# Mutating a nanobody against an archaeal Roadblock/LAMTOR2 protein

The target was a Roadblock/LAMTOR2 domain-containing protein from Archaea.

Target sequence: METKSEKLLSELKKLANVGGIEGSAVVARNGLIIASDLPRDVDERRLGAMSATMMGAVETAAITLNKGTIKRVTAEIEKAILVAMGAGKKAVLVVSASPDANLGMLMVEMEERVKNIMEILGV

Starting nanobody: QLQLVESGGGLVQAGGSLRLSCTASGSTYIMGWFRQGPGKEREFVAYIYVDDGKTYYADSVKGRFTISRDNAKNTLYLQMNSLKSEDTAVYYCAAFRGGRGSSPVWGKGTRVTVSS

Here is the predicted structure of the unmutated complex.
Amino acid sequence: METKSEKLLSELKKLANVGGIEGSAVVARNGLIIASDLPRDVDERRLGAMSATMMGAVETAAITLNKGTIKRVTAEIEKAILVAMGAGKKAVLVVSASPDANLGMLMVEMEERVKNIMEILGV
Amino acid sequence: QLQLVESGGGLVQAGGSLRLSCTASGSTYIMGWFRQGPGKEREFVAYIYVDDGKTYYADSVKGRFTISRDNAKNTLYLQMNSLKSEDTAVYYCAAFRGGRGSSPVWGKGTRVTVSS
Repeated sequence: METKSEKLLSELKKLANVGGIEGSAVVARNGLIIASDLPRDVDERRLGAMSATMMGAVETAAITLNKGTIKRVTAEIEKAILVAMGAGKKAVLVVSASPDANLGMLMVEMEERVKNIMEILGV
Repeated sequence: QLQLVESGGGLVQAGGSLRLSCTASGSTYIMGWFRQGPGKEREFVAYIYVDDGKTYYADSVKGRFTISRDNAKNTLYLQMNSLKSEDTAVYYCAAFRGGRGSSPVWGKGTRVTVSS
């Protein structure tokens, strides 16, 4: 029988097929990595903690602006694009992609992965 | 080597229909259509998973465009209905062979012009 962590990893592997994906993770809101598909040189614990903090800060900003709920967070870095989406109340899907990745396609694929992730997590 | 050959572009009046084709010479995980309008960045249109046939669309084309694939011919299609002037673009076929860090393979493109 496949564990929740193994099922989540399978979803992250599917995401990688989009092209240009450098890594991804499912992160609990407290910053704990639930599942990851990241290069070995990435500090998973730091990424998890910072991704959860980033998501919380932007969610608070959305409340402050009174403009609705967060759909996603996108950050353009010199050599990467970082995208985060909420996976229900308990988790966040985080992706690091090449600047050459098509953001529109990536966002559509992430929405599908989030649905499956939420189902696996029971939320 | 994976090669992609598009066809089917042309001039069509607004409200009309057009069908694009793209034949691939190798195996892929995902195939898709993208487009680049005058003075615009290349944008996502639609993609299909080769294994289970699930399809996904950009919001701007939902309900008007249909992506499909003939597995036997290894050919990708884009049926474009209810065409609008904003659909004018060069349309590109793309194939994704998968894996972290991989890049898609692109076709040369086929021009679609929608006139009023």

All structures and binding effects described here were computed rather than measured.

## Y29R and Y49K

In the starting nanobody, Y29 grazed target N17, while Y49 lay against target E109 and hydrogen-bonded to it. As a result of Y29R and Y49K, predicted affinity was gained, and this variant became the template.

R29 remained peripheral, but K49 formed a salt bridge with target E109, despite the target's positive R113 nearby. The charge pair probably helped, although the mutations were not separated.

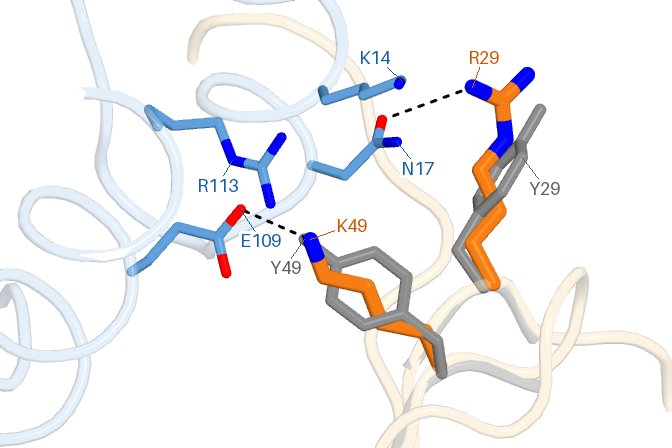
Y49K and Y29R near target N17, E109 and R113, with old side chains gray, new ones orange and target residues blue. Dashes in these pictures mark polar contacts in a single prediction; the discussion ignores those that don't recur across predictions.

## G101Y and P104A

Binder G101 shared a backbone hydrogen bond with target I21, and P104 had no lasting contact. The G101Y/P104A variant was predicted to bind far less strongly than the template.

No reliable bound structure emerged. Added bulk or the loss of proline's rigidity may have altered the loop.

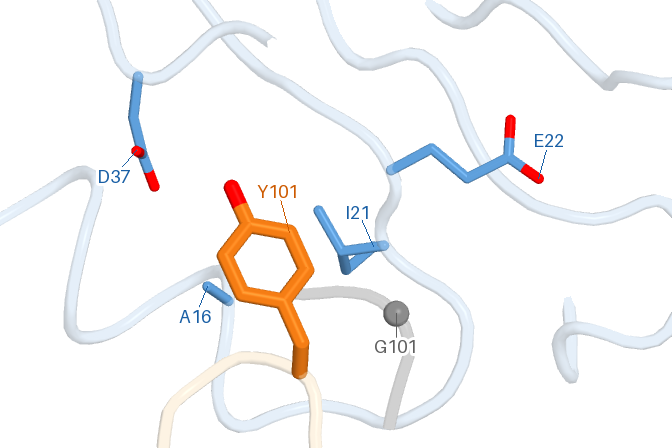
G101Y overlaid on the template's pose, near target I21 and E22.

## R29T and R100Y

Binder R29 brushed target N17. R100 formed a salt bridge with target D37, bonded to the E22 backbone and touched L38 and P39. With R29T and R100Y, modelled binding appeared diminished.

T29 stayed marginal. Y100 lay against target A16, I21 and E22 and hydrogen-bonded to D37, but the salt bridge was gone. Although some contacts formed elsewhere, the loop's backbone bonds to target G20 and I21 also disappeared, suggesting that arginine helped seat it.

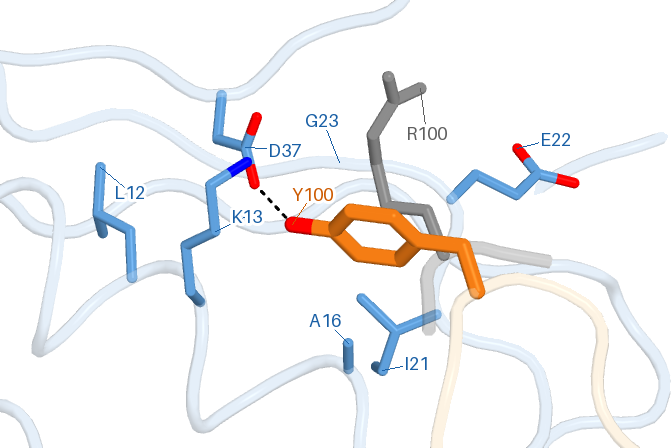
R100Y among target A16, I21, E22 and D37.

## G98P and S103P

Binder G98 only skimmed target N17, and S103 had no regular partner. The predicted outcome of G98P and S103P was a large loss of affinity.

The complex could not be modelled with confidence. Proline restricts the backbone, so either mutation may have distorted the binding loop.

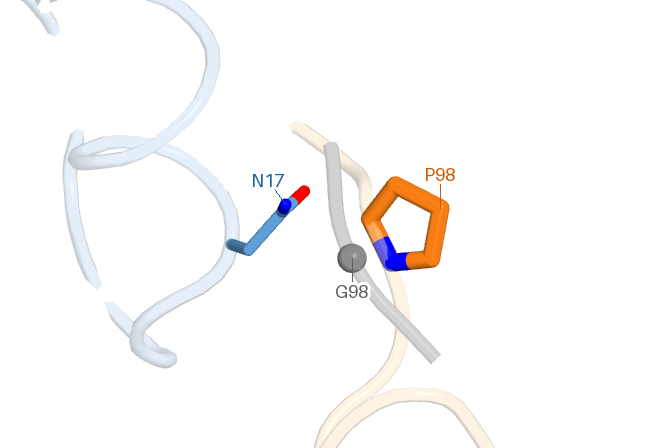
G98P overlaid on the template's pose, beside target N17.

## R29S and Y47E

Binder R29 lightly touched target N17, while Y47 rested on target M105 and V108 and hydrogen-bonded to E109. As a result of R29S and Y47E, much predicted affinity was lost.

The variant's placement was uncertain. Glutamate would replace an aromatic ring with a negative charge near acidic target E109, a plausible source of repulsion.

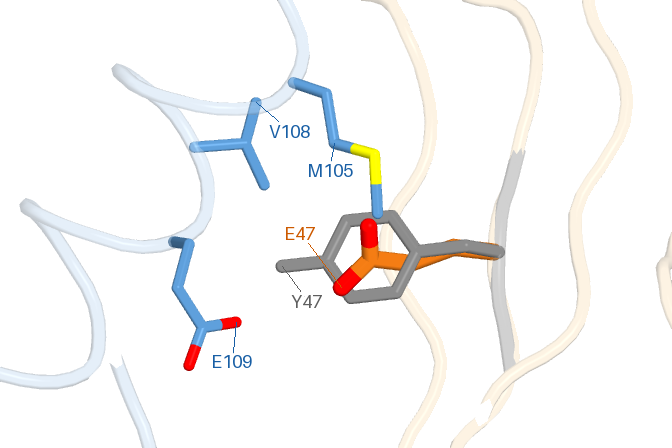
Y47E overlaid on the template's pose, near target M105, V108 and E109.

## Y56V and R100F

Binder Y56 leaned on target V108 and E112, and R100 paired with target D37. The Y56V/R100F variant was expected to bind far more weakly than the template.

No dependable pose was found. Valine has less reach than tyrosine, and phenylalanine offers aspartate neither a charge nor a hydrogen bond, so both could have contributed.

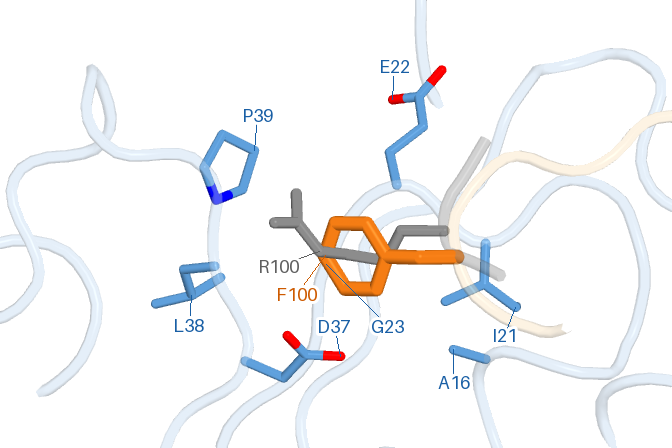
R100F overlaid on the template's pose, near target E22, D37 and P39.

## F96L and G99Y

Binder F96 sat against target V18 and M105, while G99 grazed target A16 and N17. In the presence of F96L and G99Y, computed binding appeared greatly diminished.

The new contacts could not be established. Leucine may have covered the hydrophobic patch less well, or tyrosine may have crowded the loop.

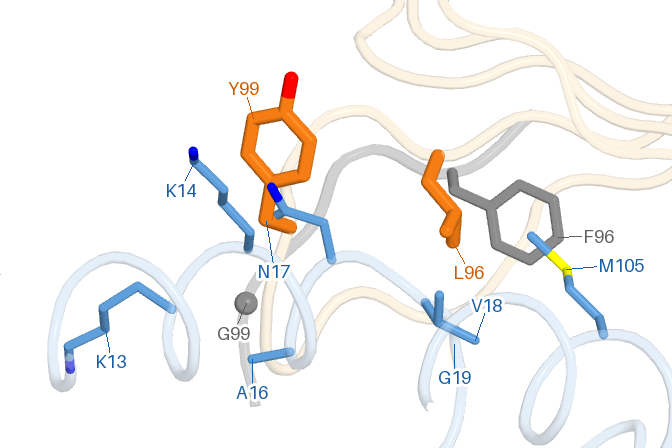
F96L and G99Y overlaid on the template's pose, near target A16, N17, V18 and M105.

## K49Y and G101Y

Binder K49 paired with target E109, and G101 bonded to the backbone of target I21. For K49Y with G101Y, the prediction was a loss of affinity.

Y49 returned to a hydrogen bond with target E109, while Y101 kept the backbone bond and added contact with target E22. The missing salt bridge was the likelier cause. Tyrosine could evidently fit at 101, which cast some suspicion on P104A in the earlier pairing.

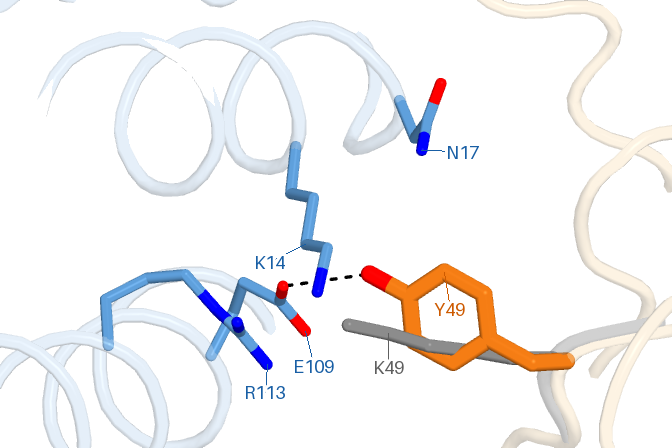
K49Y near target K14, E109 and R113.

## Y47V and Y56V

Binder Y47 and Y56 together covered M105, V108, E109 and E112 on a target helix. As a result of Y47V and Y56V, predicted affinity fell sharply.

No convincing complex was obtained. Valine is hydrophobic, but probably too short to replace these rings, and it lacks their hydroxyl.

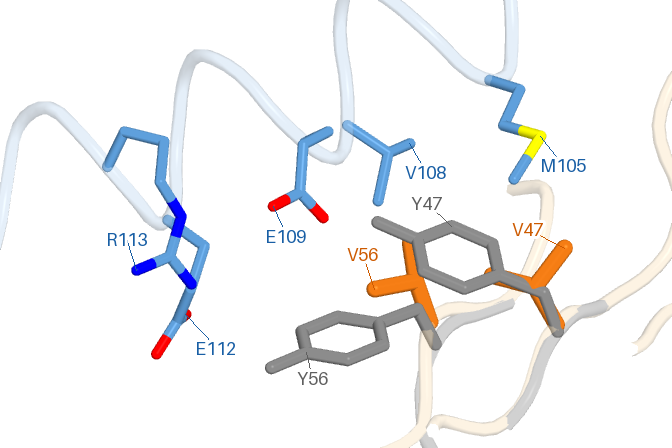
Y47V and Y56V overlaid on the template's pose, along target M105, V108, E109 and E112.

## K49R

Binder K49 formed its salt bridge with target E109, close to R113. The K49R variant was predicted to bind more strongly than the template and replaced it, carrying Y29R forward too.

R49 kept the bridge, still near target R113, and also reached target K14, lying against it and hydrogen-bonding to its backbone. Binder R29 settled onto target N17, and Y47 onto target E109. Arginine's longer, forked side chain probably helped by engaging two partners at once.

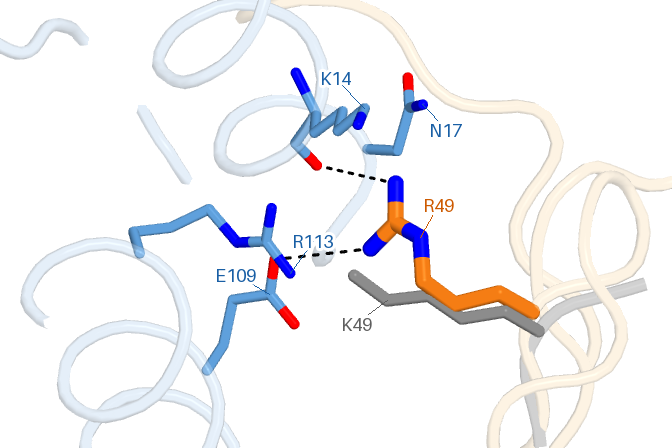
K49R near target K14, E109 and R113.

## I30T and Y47V

In the new template, I30 touched target N17 and V18, while Y47 rested on target M105 and E109 and hydrogen-bonded to the latter. With I30T and Y47V, modelled binding appeared much diminished.

The binding geometry was unresolved. Both mutations removed nonpolar surface, which may have loosened the fit.

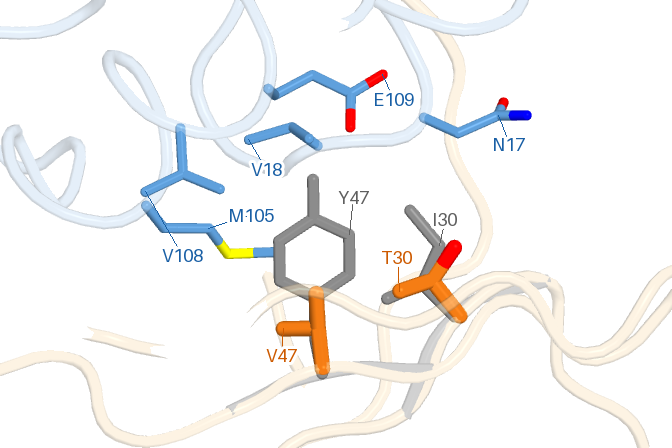
Y47V and I30T overlaid on the template's pose, near target N17, V18, M105 and E109.

## R49N

Binder R49 linked target K14 and E109. The predicted outcome of R49N alone was a large loss of affinity.

No trustworthy pose remained. Short, neutral asparagine could supply neither the charge of lysine or arginine nor, presumably, the packing of tyrosine.

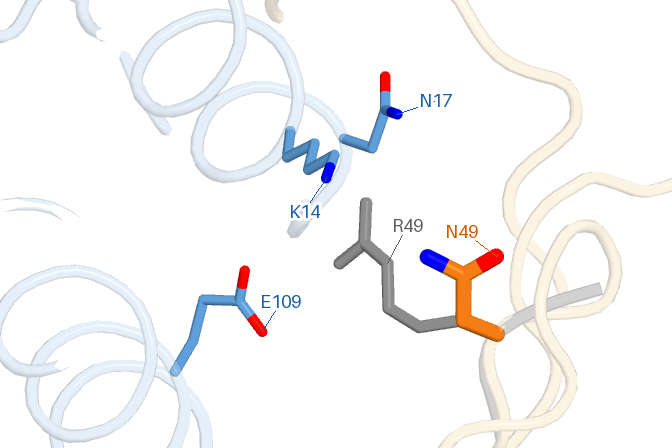
R49N overlaid on the template's pose, near target K14 and E109.

## R49N and S102A

Binder R49 engaged target K14 and E109, and S102 shared a backbone hydrogen bond with target G20. As a result of R49N and S102A, predicted affinity dropped steeply.

The variant could not be placed reliably. Since R49N alone had caused a large loss, this revealed little about S102A.

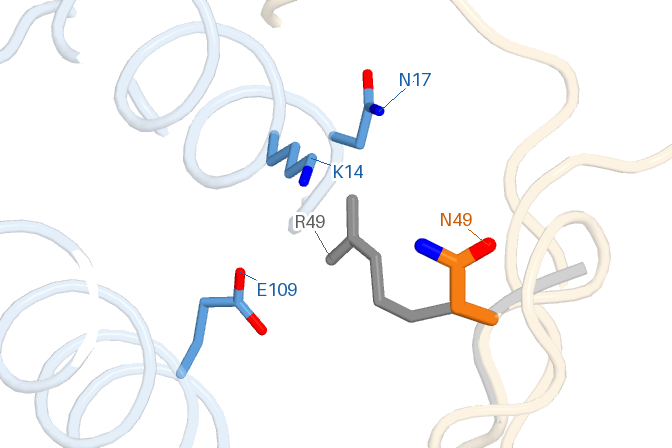
R49N from the double mutant, overlaid on the template's pose near target K14, N17 and E109.

## Y47R and G99R

Binder Y47 contacted target M105 and E109, and the G99 backbone hydrogen-bonded to target N17. The Y47R/G99R variant was computed to bind far less strongly than the template.

Its contacts were uncertain. Arginine may have been a poor substitute for the ring against target M105, even with E109 nearby, or too bulky at binder position 99.

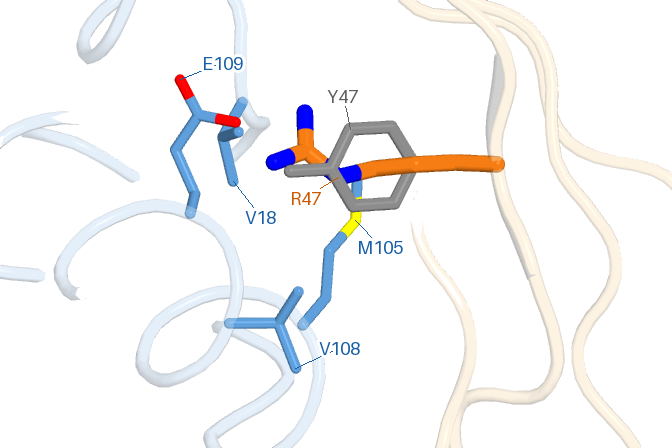
Y47R overlaid on the template's pose, near target V18, M105 and E109.

## G98H

Binder G98 skimmed target A16 and N17. In the presence of G98H, predicted binding appeared diminished.

H98 touched the same residues just as lightly, but neighbouring G99 lost its backbone hydrogen bond to target N17. Glycine may have permitted a loop shape that supported this bond.

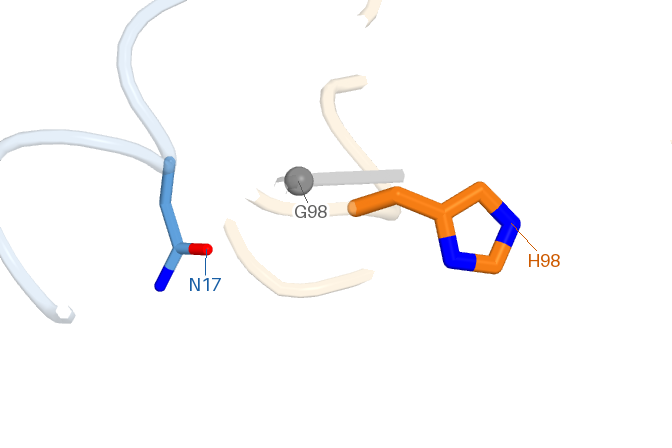
G98H beside target N17.

## R100P and P104A

Binder R100 paired with target D37 and lay across E22, G23, L38 and P39, while binder P104 grazed target G19. For R100P with P104A, the prediction was a large loss of affinity.

No clear binding mode emerged. Removing the charge and relocating a proline could each have unsettled the loop.

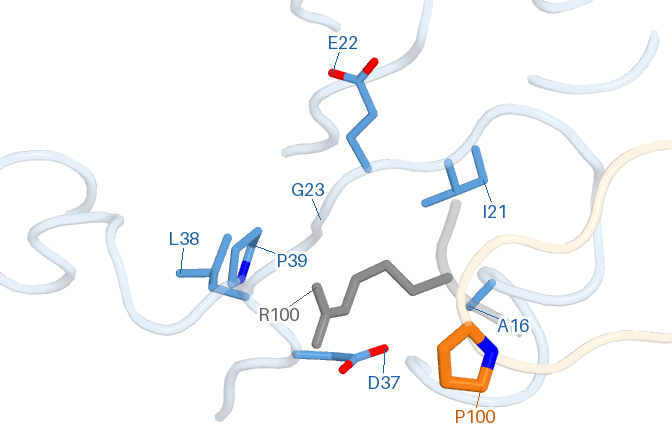
R100P overlaid on the template's pose, near target E22, D37 and P39.

## What the target wants from a binder

The best design carried Y29R and Y49R, the latter reached through lysine. It was predicted to bind far better than the starting nanobody, with a confidently modelled interface.

Final sequence: QLQLVESGGGLVQAGGSLRLSCTASGSTRIMGWFRQGPGKEREFVAYIRVDDGKTYYADSVKGRFTISRDNAKNTLYLQMNSLKSEDTAVYYCAAFRGGRGSSPVWGKGTRVTVSS

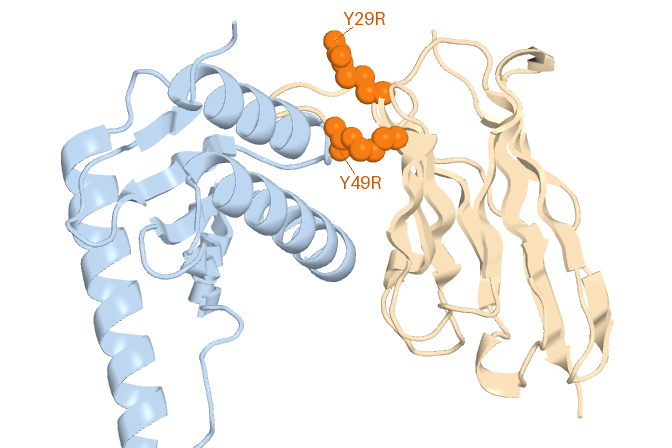
The final complex, with the target pale blue, the binder pale orange and the Y29R and Y49R side chains as orange spheres.

The predictions favored a long, positive side chain at binder position 49, preferably arginine, which reached both target E109 and the K14 backbone. They also appeared to favor arginine at 100, opposite target D37. The contribution of binder R29 was never isolated.

Aromatic binder residues F34, F44, Y47, Y56 and F96 covered the target surface around M105 and V108, with binder I30 against target V18. Paired mutations supported keeping the rings at 47, 56 and 96, while 34 and 44 were not varied. Binder G99, G101 and S102 held target N17, I21 and G20 through backbone hydrogen bonds, so loop shape probably mattered as well.

The predictions argued directly against asparagine at binder position 49 and histidine at 98. More tentatively, because these mutations came in pairs, they argued against small or charged replacements for Y47, shrinking Y56, neutral residues at 100, bulk at 99, and adding or removing prolines in the binding loop.